# Designing a nanobody against a bacterial rhodanese-like protein

The target is a rhodanese-like domain-containing protein from bacteria. Its site combines strand residues (Ile3, Val55, Val81 to Arg83), helical residues (Ala90, Trp91, Ala94) and loop residues, including Met1, Pro19, Gly20, Leu53, Asn80, Tyr84, Tyr96 and Pro97.

Target sequence: MLIVDTMPKKDSYDKEHIPGAVQFEFPIEEMKEMSAEQQAAFGKLLGADKARLIVVYCGFPKCGRSHNGAVWAKKLGYANVVRYVGGIKAWNEADYPVAKEQ

Starting nanobody: QVQLQESGGGLVQAGGSLRLSCTASGRTSDILIMGWFRQAPGKDREFVAAIFWPDGSTDNAGSVKGRFTISRDNAKNTVYLQMNSLKPEDTAVYYCAAFVLEESAVDYYFKYWGQGTQVTVSS

All structures and binding effects described here are computed, not measured. Numbering runs sequentially along each chain rather than following an antibody scheme. Substitutions are always in the nanobody, and target residues are identified as such.

## 1. Positions 55 and 57

With threonine in place of Asp55 and asparagine in place of Ser57, the variant is predicted to bind much worse than the starting design. In the original CDR2, Asp55 rests against target Tyr84 and Ala90, while Ser57 skims target Tyr84 to Gly86. The variant has no reliable binding orientation, so its contacts cannot be compared.

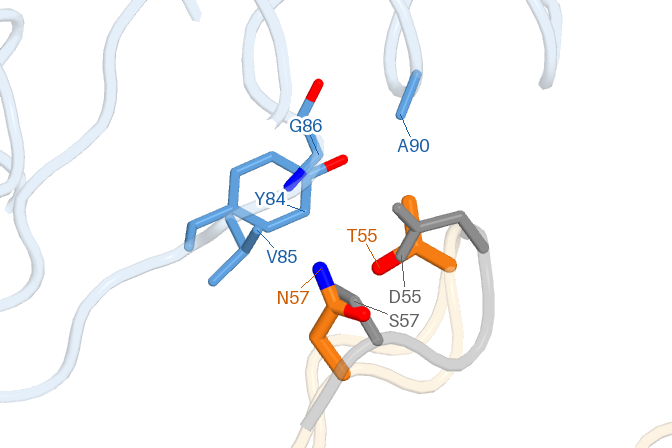
Thr55 and Asn57 near target Tyr84, Val85, Gly86 and Ala90, with old side chains gray, new ones orange and target residues blue. Only one of the repeated predictions is pictured each time, with dashes for its possible hydrogen bonds; some don't hold up in repeat predictions, and the text doesn't count them.

## 2. Positions 99 and 108

Histidine in place of Phe99 and asparagine in place of Tyr108 are predicted to be very damaging. The original CDR3 rings cover target Met1 and Leu53, and target Pro19 and Gly20, respectively. Polar replacements may suit these nonpolar surfaces poorly, but the variant cannot be placed with confidence.

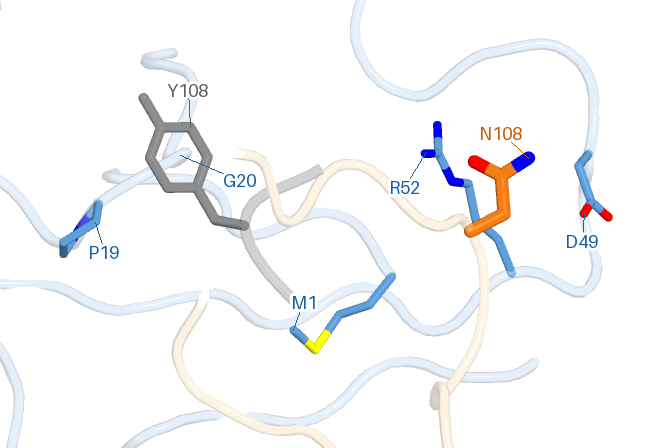
Asn108, overlaid on the earlier pose, with target Met1, Pro19 and Gly20.

## 3. Positions 33 and 105

With leucine in place of Ile33 and glycine in place of Ala105, the modelled interface improves. Leu33 keeps a faint contact with target Val55 and loses one with target Met1; position 105 has no steady contact either way. Nanobody Ile31 gains a backbone hydrogen bond to target Tyr96, suggesting an indirect benefit through CDR1. Both substitutions are carried forward.

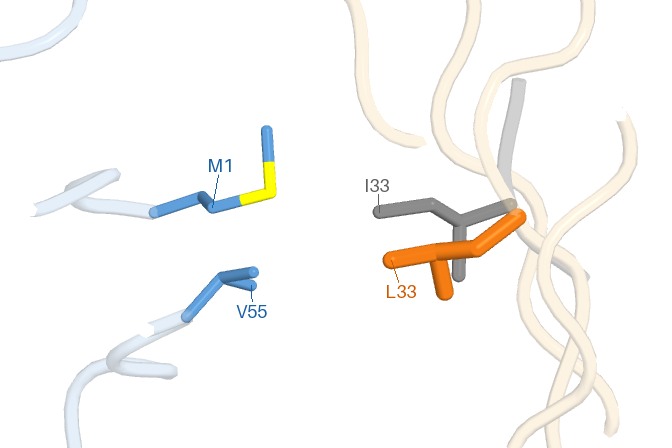
Leu33 with target Met1 and Val55.

## 4. Positions 30 and 52

Leucine in place of Asp30 and tryptophan in place of Phe52 give a variant expected to be a far weaker binder than the best design so far. Phe52 lies against target Val55, Val82, Arg83 and Tyr84. Tryptophan loses Arg83, perhaps because its larger ring seats differently. Position 30 stays peripheral, grazing target Tyr96 and now Pro97.

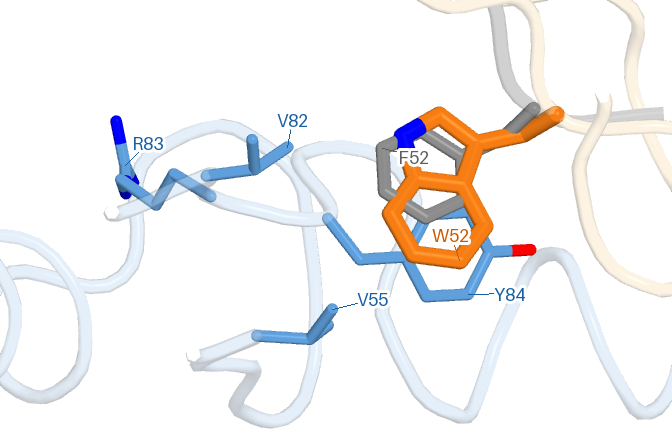
Trp52 with target Val55, Val82, Arg83 and Tyr84.

## 5. Positions 59 and 109

Asparagine in place of Asp59, with glycine in place of Tyr109, is predicted to bind much more weakly. Asp59 touches target Val82 and hydrogen-bonds to the target's Arg83 backbone. Tyr109 contacts target Met1, Ile3 and Pro19 and hydrogen-bonds to that proline's backbone. Glycine cannot supply this side-chain anchor, and no dependable complex emerges.

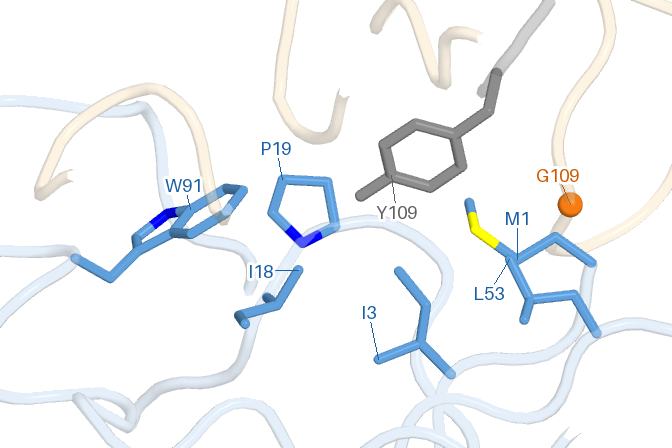
Gly109, overlaid on the earlier pose, with target Met1, Ile3 and Pro19.

## 6. Positions 52 and 57

Given tyrosine in place of Phe52 and arginine in place of Ser57, the modelled interface deteriorates sharply. The docking is uncertain. Tyrosine adds a hydroxyl to a ring that sits beside target Val55 and Val82, while arginine brings bulk and charge near target Tyr84 to Gly86. Either could disturb the fit.

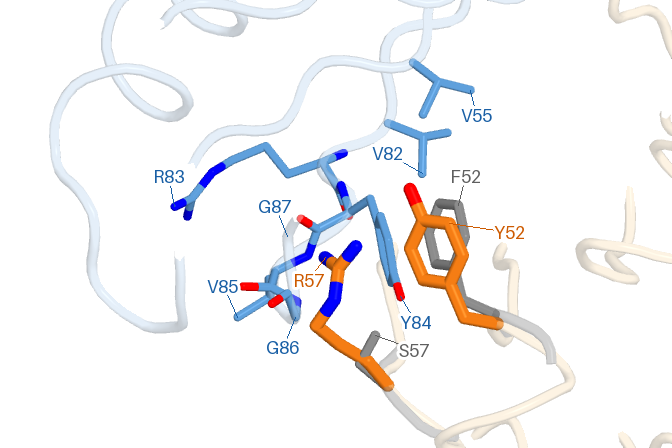
Tyr52 and Arg57, overlaid on the earlier pose, with target Val55 and Val82 to Gly87.

## 7. Positions 55 and 57

Isoleucine in place of Asp55 and glycine in place of Ser57 are predicted to be highly damaging, leaving no settled orientation. Like threonine, isoleucine branches close to the backbone and may fit poorly beside target Tyr84 and Ala90. However, Ser57 changes in both variants, so the cause stays open.

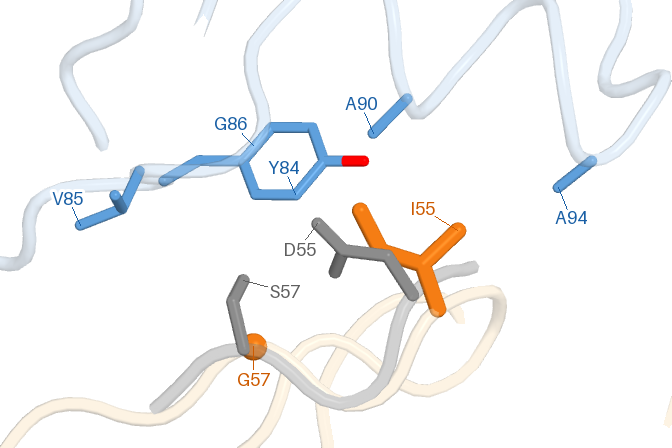
Ile55 and Gly57, overlaid on the earlier pose, with target Tyr84, Gly86 and Ala90.

## 8. Positions 32, 54 and 59

This variant has isoleucine in place of Leu32, glycine in place of Pro54 and glutamate in place of Asp59, and is predicted to bind far worse. Leu32 meets target Met1 and Trp91, and Pro54 meets target Trp91 and Tyr96. Glycine removes a rigid ring, and glutamate may overreach the target's Arg83 backbone, but the model is too uncertain to tell.

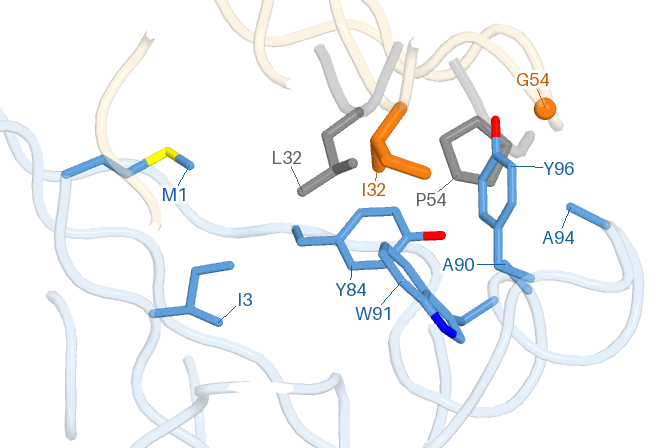
Gly54 and Ile32 with target Met1, Trp91 and Tyr96.

## 9. Positions 32 and 101

With proline in place of Leu32 and tryptophan in place of Leu101, the design is expected to be a much weaker binder. It finds no convincing position on the target. Proline could distort CDR1 beside target Trp91, and tryptophan may be too bulky where Leu101 meets target Pro97.

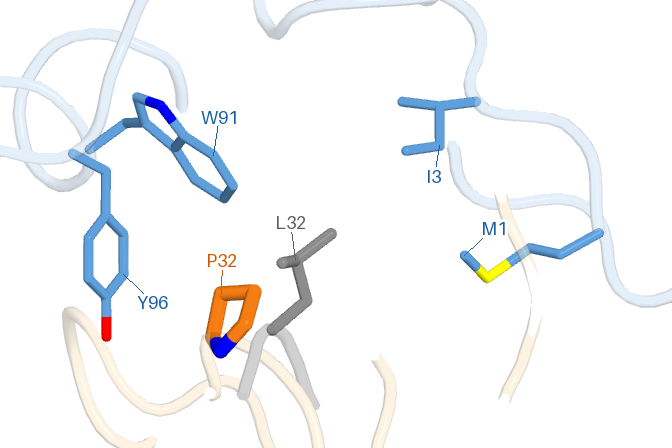
Pro32 with target Met1, Ile3, Trp91 and Tyr96.

## 10. Positions 52 and 109

Serine in place of Phe52 and tryptophan in place of Tyr109 make the modelled interface deteriorate severely. Serine is too small to span target Val55 and Val82 to Tyr84. Tryptophan stays aromatic but lacks the hydroxyl that presumably bonds to target Pro19. The resulting placement is unreliable.

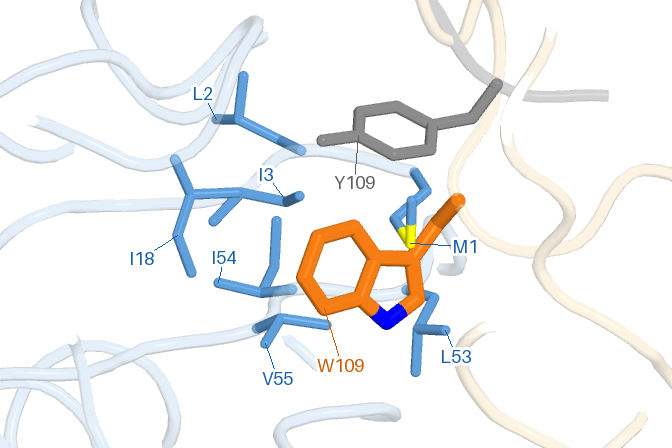
Trp109, overlaid on the earlier pose, with target Met1, Ile3 and Ile18.

## 11. Positions 32 and 108

Valine in place of Leu32 and arginine in place of Tyr108 are predicted to be advantageous. The shorter valine keeps target Trp91 but gives up Met1. Arg108 makes no lasting contact, releasing target Pro19 and Gly20, while nanobody Asp107 now lies against Gly20. These contacts do not clearly explain the gain, but the ring at 108 appears dispensable. This becomes the best design so far.

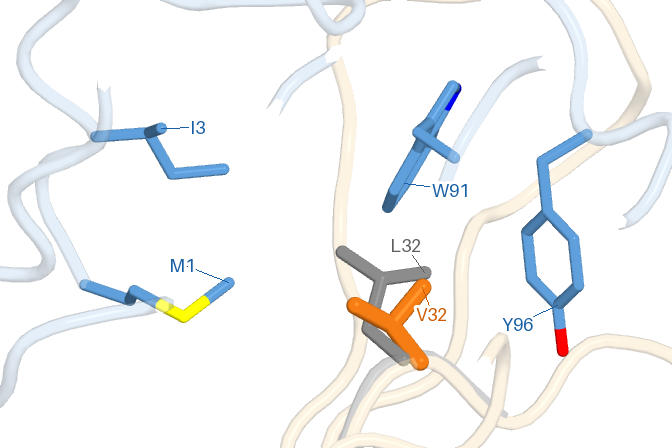
Val32 with target Met1, Ile3, Trp91 and Tyr96.

## 12. Positions 106, 108 and 111

With threonine in place of Val106, glycine in place of Arg108 and leucine in place of Lys111, the variant is predicted to bind more weakly. Val106 only grazes target Pro19, and none of the replacements holds a contact. Nanobody Tyr109 loses its packing against target Pro19, so the cost may come from a changed CDR3 shape.

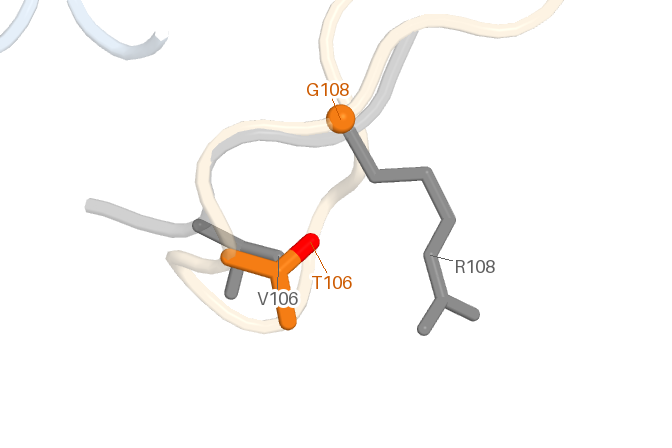
Thr106 and Gly108, with no target residue near enough to draw.

## 13. Positions 54 and 59

Glutamate in place of Pro54 and leucine in place of Asp59 are predicted to be strongly damaging. Glu54 retains target Tyr96, adding a backbone hydrogen bond, but leaves Trp91. Leu59 touches target Val82 and Tyr84, yet its side chain cannot bond to Arg83.

The nanobody shifts: its Phe52 trades target Val55 and Val82 for Trp91, and its Ile31 loses the bond to target Tyr96. The original pair may help hold CDR2 in register.

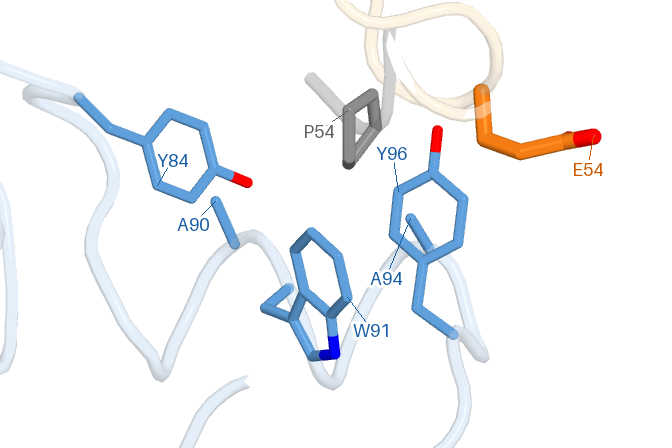
Glu54 with target Tyr84, Trp91 and Tyr96.

## 14. Positions 53 and 99

Glycine in place of Trp53 and leucine in place of Phe99 give a design predicted to bind worse. Position 53 only brushes target Tyr96 before and after. Leu99 keeps target Met1 but no longer reaches Leu53. That uncovered patch, or a looser CDR2, could account for the decline.

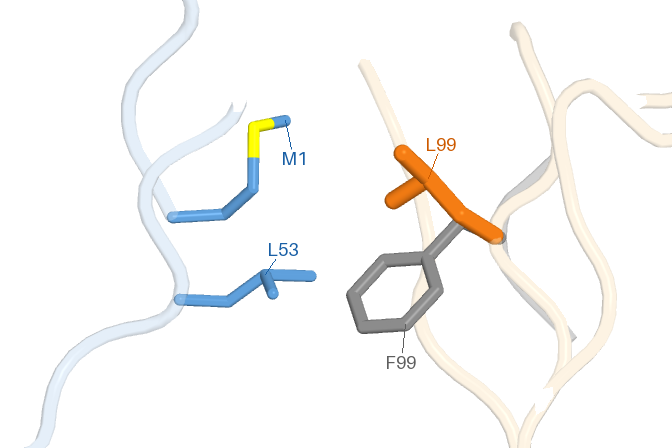
Leu99 with target Met1 and Leu53.

## 15. Positions 55, 58 and 106

Serine in place of Asp55, arginine in place of Thr58 and tyrosine in place of Val106 yield what is expected to be a far weaker binder. Its binding mode is unresolved. Serine offers less surface to target Tyr84 and Ala90, while larger residues replace light contacts with target Val85 and Pro19.

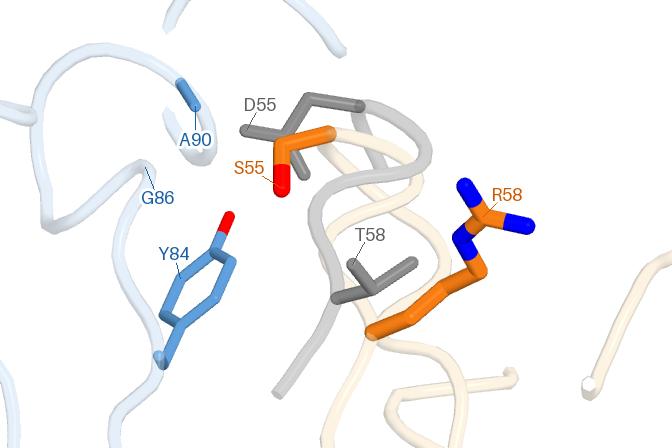
Ser55 and Arg58 with target Tyr84, Gly86 and Ala90.

## 16. Positions 99, 107 and 111

With leucine in place of Phe99, glycine in place of Asp107 and leucine in place of Lys111, the variant is predicted to bind more tightly. Leu99 again keeps only target Met1, but Leu111 now covers target Leu53, which Lys111 did not contact. Each leucine appeared separately in a variant predicted to bind worse, so they may complement each other.

Gly107 gives up a hydrogen bond to the target's Gly20 backbone and only skims that loop. Nanobody Phe37 gains target Asn80, while nanobody Asp59 loses target Val82. All three substitutions are kept.

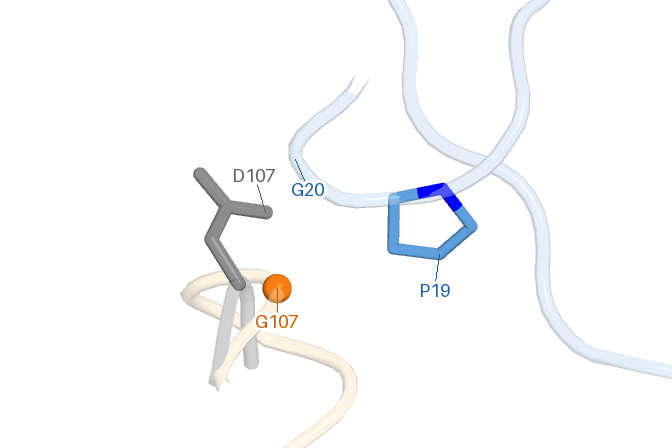
Gly107 with target Pro19 and Gly20.

## 17. Positions 107 and 109

With threonine in place of Gly107 and arginine in place of Tyr109, the modelled interface deteriorates. Thr107 settles against target Pro19. Arg109 touches target Gly20 but loses tyrosine's contacts with Met1 and Ile3 and its bond to Pro19, plausibly because a charged chain suits that nonpolar patch poorly. Nanobody Leu101 and Leu111 gain target Trp91 and Met1, respectively, while nanobody Ser104 leaves target Pro97.

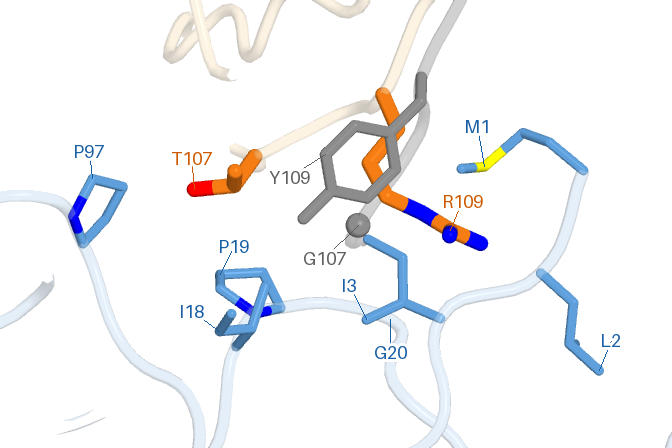
Arg109 and Thr107 with target Met1, Ile3, Pro19 and Gly20.

## 18. Positions 32 and 109

Lysine in place of Val32 and leucine in place of Tyr109 give a variant predicted to bind much worse. Lys32 keeps target Trp91 and adds Tyr96, but Leu109 retains only target Ile3, losing Met1 and the Pro19 hydrogen bond. Nanobody Ile31, Pro54 and Ser104 lose their links to target Tyr96, Trp91 and Pro97, respectively. New framework contacts with target Ala51 and Asn80 apparently do not compensate.

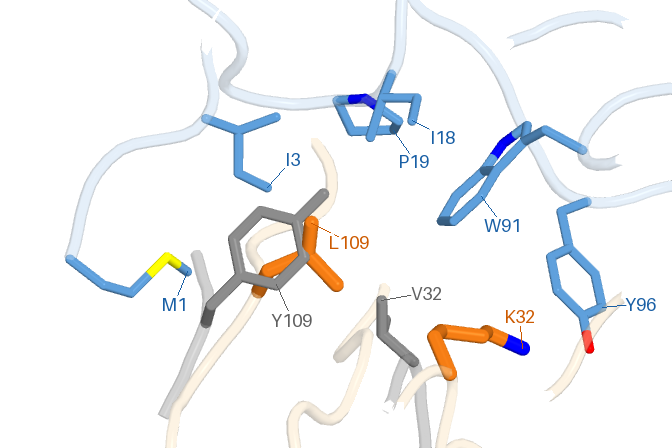
Leu109 and Lys32 with target Met1, Ile3, Pro19, Trp91 and Tyr96.

## What the predictions favor

The best design overall is variant 16, which also carries the substitutions of variants 3 and 11. It has a confidently modelled interface and is predicted to bind much better than the starting nanobody.

Final sequence: QVQLQESGGGLVQAGGSLRLSCTASGRTSDIVLMGWFRQAPGKDREFVAAIFWPDGSTDNAGSVKGRFTISRDNAKNTVYLQMNSLKPEDTAVYYCAALVLEESGVGRYFLYWGQGTQVTVSS

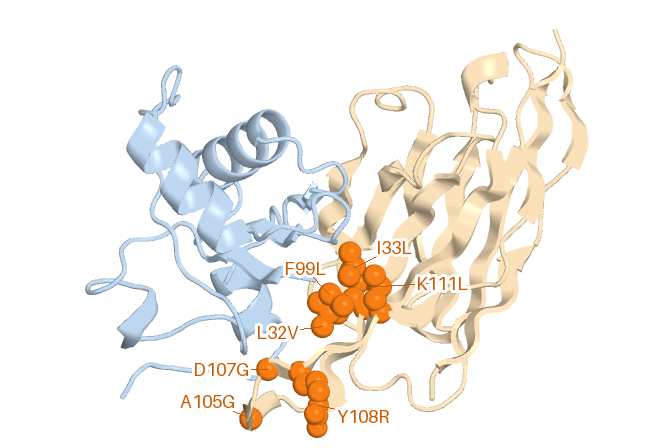
The final complex, with the target pale blue, the nanobody pale orange and side chains that differ from the start as orange spheres.

Because substitutions were tested in groups, individual preferences are inferences. The predictions favor keeping CDR2 intact: phenylalanine at 52 over target Val55 and Val82 to Tyr84, proline at 54 against target Trp91 and Tyr96, aspartate at 55 beside target Tyr84 and Ala90, and aspartate at 59 bonded to the target's Arg83 backbone. Tyrosine suits 109, combining a ring for target Met1 and Ile3 with a hydrogen bond to Pro19.

Around these anchors, the models favor modest nonpolar side chains: valine at 32 on target Trp91, and leucines at 99, 101 and 111 on target Met1, Pro97 and Leu53. Framework Phe37 and Phe47 cover target Asn80, and nanobody Ile31 adds a backbone bond to target Tyr96. Positions 105, 107 and 108 appear to have more freedom.

The changes to avoid, by these predictions, are resizing the side chain at 52, replacing Pro54 or either CDR2 aspartate, removing the tyrosine at 109, and leaving target Leu53 uncovered.